# A minibinder against GTP pyrophosphokinase

The target is a GTP pyrophosphokinase from Enterobacteriaceae, and the sequence used here may represent a single domain. Its binding site comprises a helix, neighbouring strands and nearby loops.

Target sequence: MPACCQPIPGDEIVGFITQGRGISVHRADCDQLAELQSHAPERIVDAVWGESYSAGYSLVVRVEANDRSGLLRDITTILANEKVNVLGVASRSDTRQQLATIDMTIEIYNLQVLGRVLGKLNQVPDVIDARRLHGG

Starting binder, 91 residues: MTKKQYEKLIKILKELRKKLEEFVENPSPKTRLEIHKVLKKFGKHVFKNGLDKYNEKLMKDLMYYFYKAMANPPGKIFAKRFIKILDKIIN

Co-folded model of the target and the binder:
């Protein structure tokens, strides 16, 4: 899998024919793919995933929020209710502006669960944005 | 869902369709961000007010595309497919 975007099953993907006639697979939103499309559009091919994986996928979700008491509890309650395994948490606070950035490394088994989690996280009071990080 | 809630849903879906079209015509981080903003507005509406069970199949398809777009910023092909689903609801 290419290091630039690390696609997982369920991601929208595009293939690129390399000079060795292999195909590198990229996420459709990959910045490196956009550069490749600009210079060699004729090498762009449709790509699809094979059969569904049953193994979990590790990725990073970033939550940007106005910092407050109970913020992390509200976030982790959503993850727990969706039965999402949290592998790591890194937080950063700007106490001057009362802003928090929380990067969570999570394990999921399909993108529908991820999409539902992100949708719910974006509804948490004081959350400004919750999204999957690129390369994660 | 009240009539006013439904009318607001349709306005949000029309806005989403417009942003998806703008992205298809000019794929860029800016046009992807605009889609994301409207997706958040859609999510707020749906999670607060629920979905119309009257057309369960079409609403299930809508939520599938919403969840996929939240999990992974859309590419051009996905955006075109999303527009087709929206047209079935709006028209």
């Amino acid at each position: 899998m290419p290091a630039c975007c690390q696609p997982i099953p369920g991601d929208e993907i595009v293939g690129f024919i390399t000079q060795g006639r292999g195909i590198s697979v990229h996420r459709a939103d990959c910045d490196q793919l956009a550069e490749l499309q600009s210079h060699a559009p004729e090498r762009i091919v449709d790509a699809v995933w094979g059969e569904s994986y049953s193994a979990g996928y590790s990725l990073v979700v970033r939550v940007e929020a106005n910092d407050r008491s109970g913020l992390l509890r509200d976030i982790t309650t959503i993850l727990a209710n969706e039965k999402v395994n949290v592998l790591g948490v890194a937080s950063r606070s700007d106490t001057r502006q009362q802003l928090a950035t929380i990067d969570m490394t999570i394990e999921i088994y399909n993108l529908q669960v991820l999409g539902r989690v992100l949708g719910k996280l974006n509804q948490v009071p004081d959350v400004i944005d919750a999204r999957r990080l690129h390369g994660g | 869902m009240t009539k006013k809630q439904y009318e607001k849903l349709i306005k949000i879906l029309k806005e989403l369709r417009k942003k998806l079209e703008e992205f298809v015509e000019n794929p860029s981080p800016k046009t992807r961000l605009e889609i994301h903003k409207v997706l958040k507005k859609f999510g707020k509406h749906v999670f607060k007010n629920g979905l119309d069970k009257y057309n369960e199949k079409l609403m299930k398809d809508l939520m599938y595309y919403f969840y996929k777009a939240m999990a992974n910023p859309p590419g051009k092909i996905f955006a075109k497919r999303f527009i087709k689903i929206l047209d079935k609801i709006i028209n």

The binder's second and third helices meet the target helix from L111 to Q123 and the strand around D129. The following binder loop and the start of helix 4 face target D11, E12, R27 and D29. All structures and binding effects here are computed rather than measured, and may be mistaken. Each design is compared with the reference, the best binder so far, which is initially the starting sequence.

(1) The first design swaps Y to L at position 67 and A to L at position 69, in binder helix 3. Y67 rests against target Q112, G115 and R116, while A69 has no steady target contact. The swaps are predicted to weaken binding greatly. No reliable bound arrangement emerges. Losing the broad aromatic ring may be responsible, but the two effects cannot be separated.

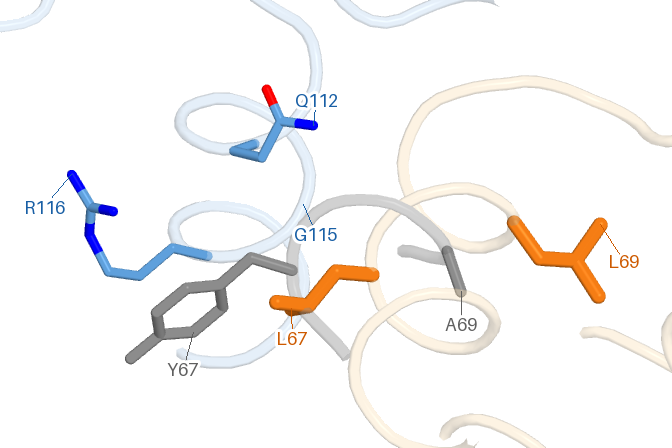
Y to L at position 67 and A to L at position 69, with old side chains gray, new ones orange, and target Q112, G115 and R116 blue. Throughout, dashed lines are the polar contacts of just the one model drawn; the description keeps to bonds found in a majority of the models.

(2) The same binder tyrosine, lying across target Q112, G115 and R116, is swapped Y to S at position 67. Taken alone, this variant is expected to bind far less tightly than the reference. Its placement is uncertain. Glycine has no side chain, so target G115 probably offers a flat patch that a ring can cover and a small serine cannot.

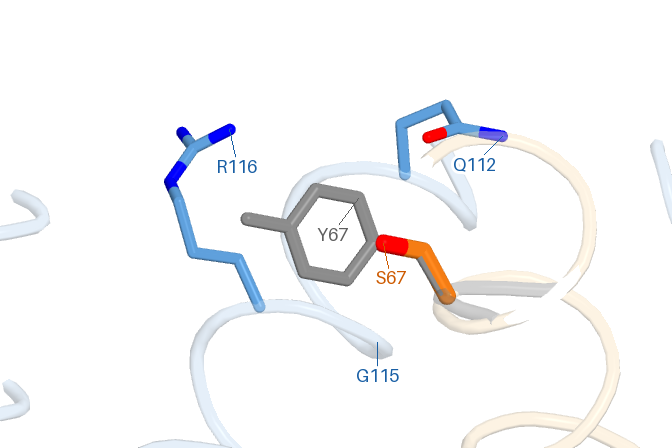
Y to S at position 67, laid onto the reference pose beside target Q112, G115 and R116.

(3) In binder helix 4, K to L at position 76 replaces a lysine that only grazes target E12. By prediction, the mutant should bind much less avidly than the reference. It finds no dependable pose. So slight a contact hardly explains this, although the lysine may supply longer-range attraction to the acidic target loop.

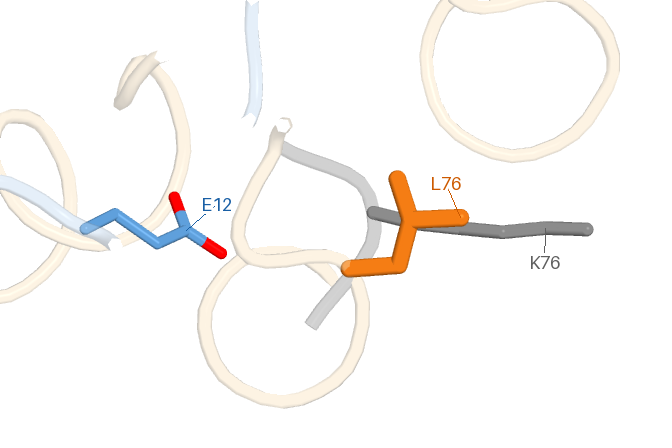
K to L at position 76, superimposed on the reference pose near target E12.

(4) In binder helix 2, H to K at position 36 replaces a histidine that hydrogen-bonds to target D129. When binding is modelled, the swap hurts it severely. The complex is left poorly defined. Lysine could in principle pair with aspartate, so the result suggests that shape and hydrogen-bond geometry matter more here than positive charge.

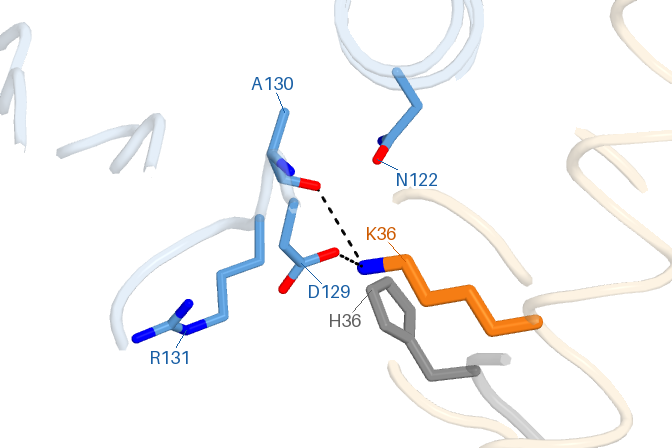
H to K at position 36, with target N122, D129, A130 and R131.

(5) At the end of binder helix 3, A to N at position 71 changes a residue nestled against target L111 and L114. The swap sharply weakens predicted binding. New contacts cannot be assigned with confidence. Asparagine is probably too large and too polar for a spot where a methyl group meets leucines.

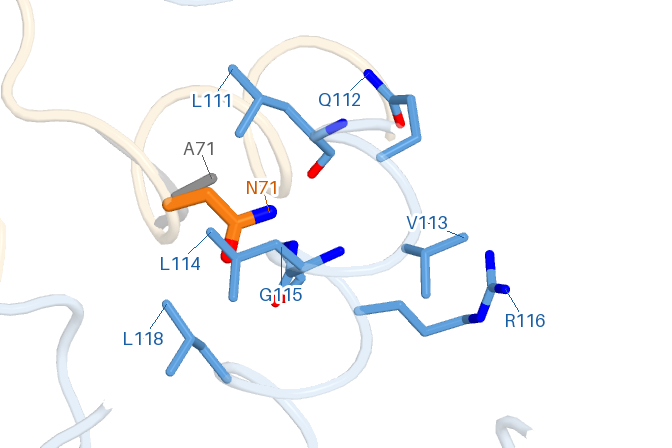
A to N at position 71, laid onto the reference pose by target residues including L111 and L114.

(6) This design combines F to L at position 47, in binder helix 2, with I to V at position 77, in helix 4. F47 lies against target G119, K120 and Q123, and I77 brushes target E12. Taken together, the swaps are expected to give looser binding than the reference. The pose is unresolved. Leucine may cover the surface at target G119 less well than a flat ring, though the valine could also contribute.

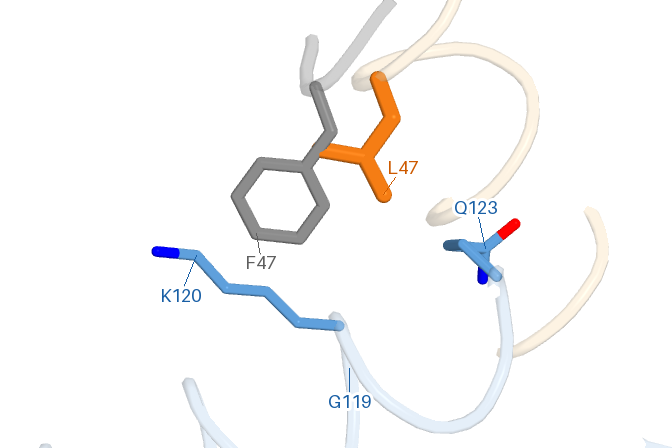
F to L at position 47, with target G119, K120 and Q123.

(7) Here M to T at position 70 accompanies P to R at position 73. Binder M70, in helix 3, touches target G115 and L118, and P73, in the next loop, touches target D29. The modelled mutant should bind far less avidly than the reference. No trustworthy pose is obtained. Threonine lacks methionine's reach, and removing proline may loosen the loop; either could account for the loss.

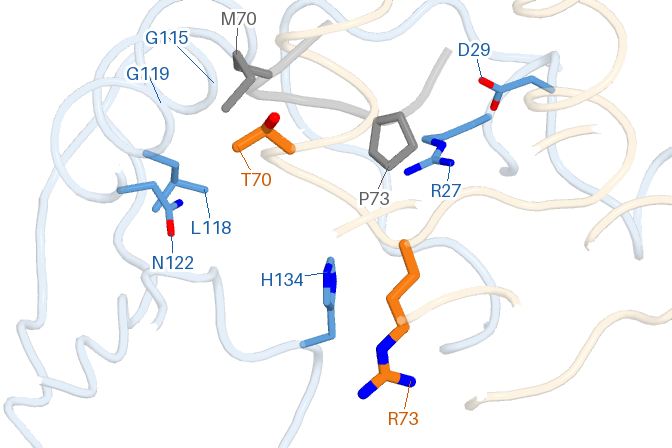
M to T at position 70 and P to R at position 73, with target residues including D29, G115 and L118.

(8) The binder receives A to N at position 71 and N to I at position 72. A71 meets target L111 and L114, while loop residue N72 touches target D11 and hydrogen-bonds to R27. Evaluated by computation, the pair hurts binding badly. The binder has no settled placement. The swap at position 71 was already damaging in design 5, so little can be inferred about isoleucine.

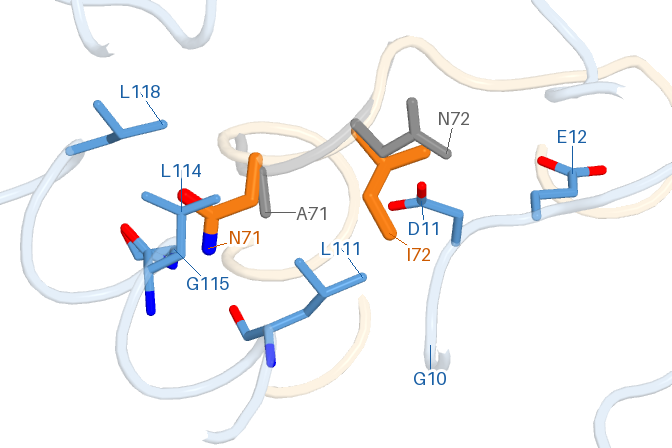
A to N at position 71 and N to I at position 72, laid onto the reference pose near target D11, L111 and L114.

(9) Binder helix 3 takes M to Q at position 70 and A to K at position 71. M70 contacts target G115 and L118, and A71 contacts target L111 and L114. These swaps are predicted to weaken binding greatly. The bound geometry is uncertain. Placing an amide and a charge against leucines probably costs hydration without compensation, though neither swap is tested alone.

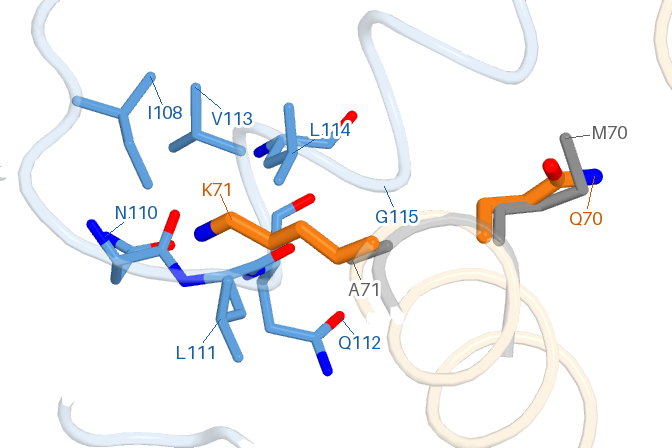
M to Q at position 70 and A to K at position 71, overlaid on the reference pose near target L111, L114 and G115.

(10) In the binder loop, N to H at position 72 replaces the residue that touches target D11 and hydrogen-bonds to R27. Taken alone, this variant is predicted to bind less tightly than the reference. Histidine lies against target E12, R27 and D29, without the hydrogen bond or the D11 contact. The bulkier ring seems to trade a specific polar interaction for less useful packing.

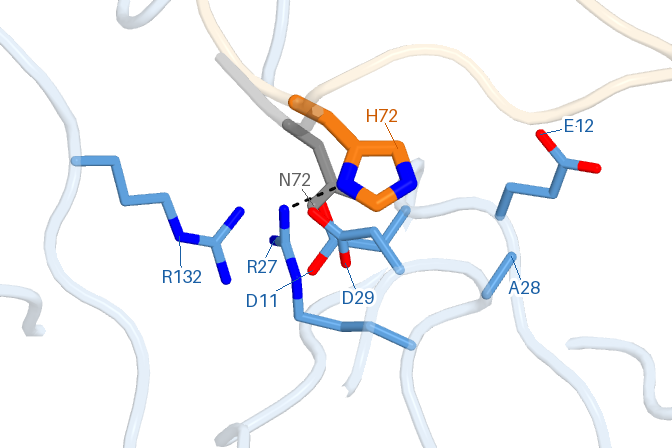
N to H at position 72, with target residues including D11, E12, R27 and D29.

(11) The swap M to I at position 70 alters the binder side chain resting on target G115 and L118. In the prediction, the mutant should bind much less avidly than the reference. It adopts no convincing pose. Hydrophobicity alone appears insufficient: isoleucine branches near the backbone and may be unable to follow methionine's longer, flexible path.

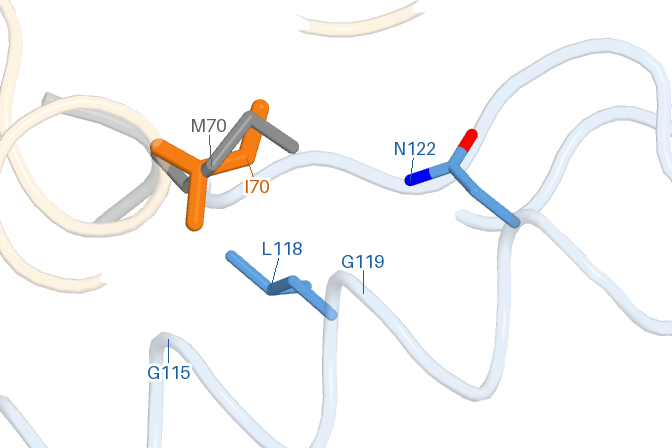
M to I at position 70, with target G115, L118, G119 and N122.

(12) In binder helix 3, K to N at position 68 replaces a lysine that hydrogen-bonds to the backbone of target G10 and leans on Q112. When binding is computed, the swap helps. Asparagine only skims target G10, L111 and Q112, so the contacts do not explain the gain. Perhaps a short, neutral side chain is easier to accommodate here. This design becomes the reference, and N68 is carried forward.

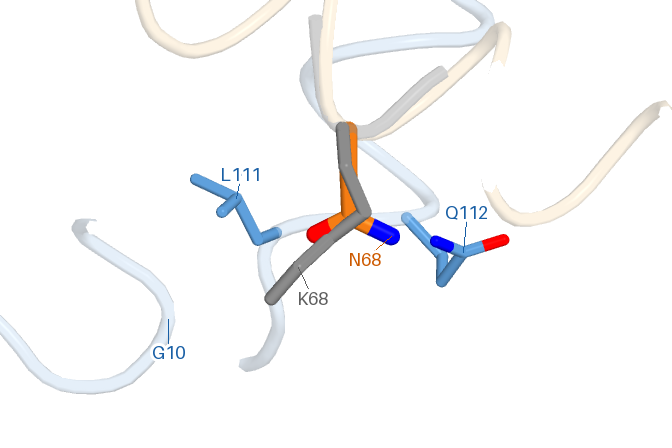
K to N at position 68, with target G10, L111 and Q112.

(13) This design pairs F to L at position 47 with M to F at position 70. Binder F47 covers target G119, K120 and Q123, and M70 meets target G115 and L118. The swaps strongly weaken predicted binding. No clear docking arrangement results. A rigid ring may fit poorly at position 70, but the leucine, also present in design 6, could share the blame.

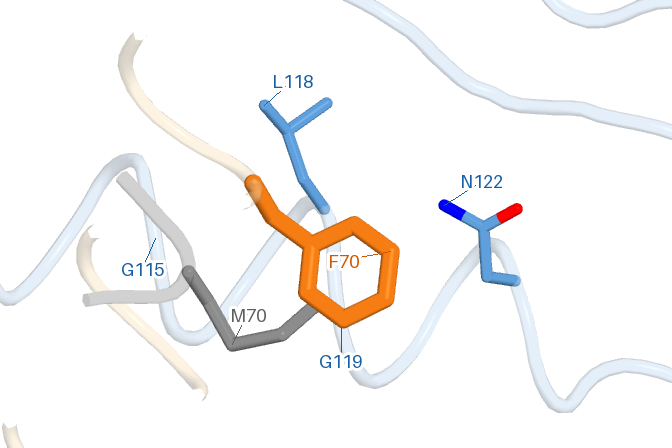
M to F at position 70, with target G115, L118, G119 and N122.

(14) The binder takes H to Y at position 36 and N to S at position 72. H36 hydrogen-bonds to target D129, while N72 touches target D11 and hydrogen-bonds to R27. Taken as a pair, the swaps are expected to give much tighter binding than the reference. Y36 keeps the bond to target D129, packs against it, and also hydrogen-bonds to the backbone of A130. S72 gives up the bond to target R27 but touches and hydrogen-bonds to D11. Elsewhere, the backbones of binder A71 and K76 gain hydrogen bonds to target R132 and E12, respectively, while binder K40 loses its packing with target N122, as does binder M70 with target G115. Tyrosine's reach and serine's small size may let the interface reseat, though neither can be credited alone. Both are kept in the new reference.

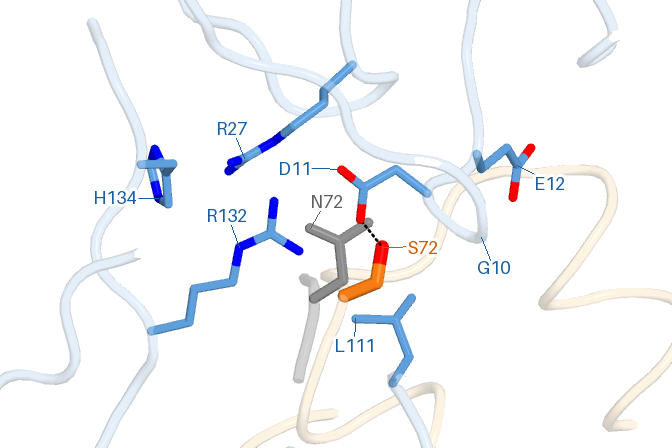
N to S at position 72, with target residues including D11, E12, R27 and R132.

(15) In binder helix 1, E to K at position 21 reverses the charge of a residue with no steady target contact. The mutant is predicted to bind about as well as the reference. Lysine likewise finds no lasting partner, probably because it lies away from the interface. The swap is not kept.

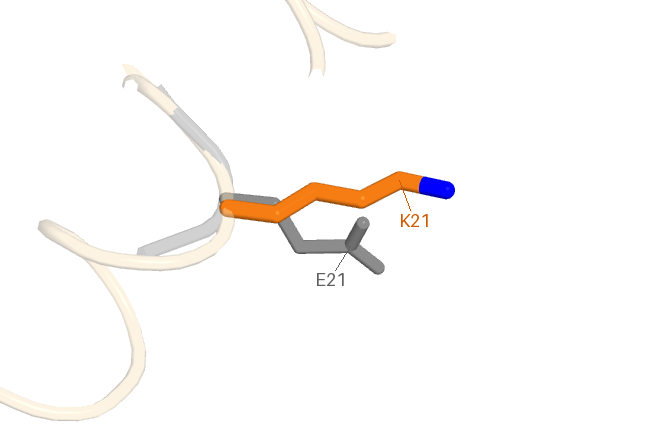
E to K at position 21, with no target residue near enough to draw.

(16) In a binder loop, Y to K at position 54 replaces a tyrosine that makes no persistent contact with the target. Modelled binding is neither appreciably helped nor hurt. Lysine also stays clear of the target, suggesting that this position contributes little to recognition. The reference is unchanged.

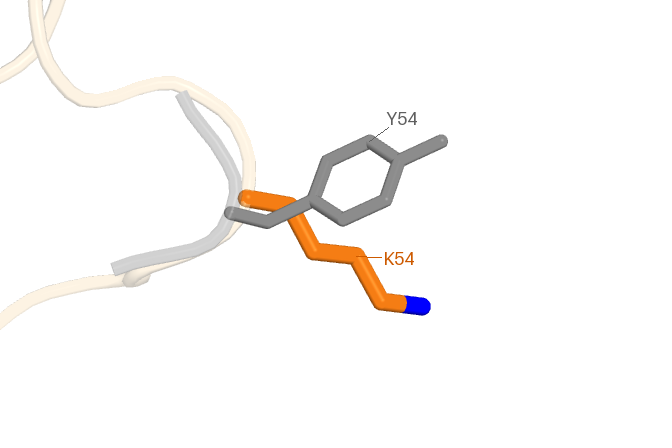
Y to K at position 54, with no target residue close enough to show.

The best binder overall is design 14, which carries H to Y at position 36, K to N at position 68 and N to S at position 72. Its interface is confidently modelled, and its predicted binding is far better than that of the starting binder.

Final sequence: MTKKQYEKLIKILKELRKKLEEFVENPSPKTRLEIYKVLKKFGKHVFKNGLDKYNEKLMKDLMYYFYNAMASPPGKIFAKRFIKILDKIIN

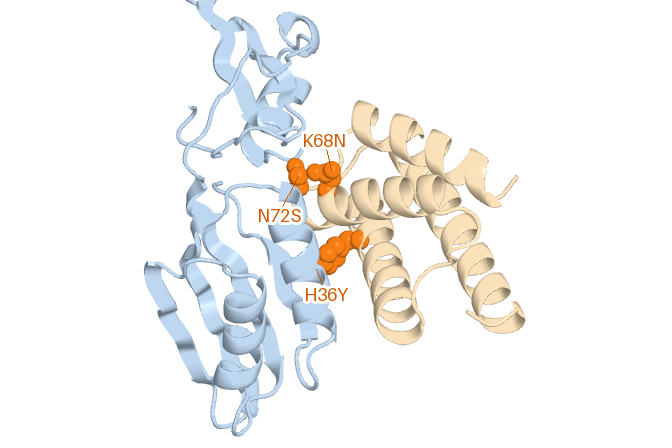
The final complex, with the target pale blue, the binder pale orange, and side chains that differ from the start as orange spheres.

Along the target helix, the predictions favor closely fitted nonpolar surfaces: aromatic binder Y67 over target G115, flexible M70 against target L118, and small A71 against target L111 and L114. Binder F47 over target G119 also seems worth keeping, although it was changed only in combination. At binder position 68, asparagine is preferred to lysine.

At the target's strands and loops, the predictions favor well-placed hydrogen bonds. Tyrosine at binder position 36 and a small serine at 72, supported as a pair, engage target D129, A130 and D11. Binder K40, never varied, forms a salt bridge with target D129, and the binder backbone from G75 to F78 holds target E12. The swaps to avoid, on these predictions, are those that remove the ring at binder position 67, replace methionine at 70, add polar bulk at 71, or place lysine at 36, histidine at 72 or leucine at 76.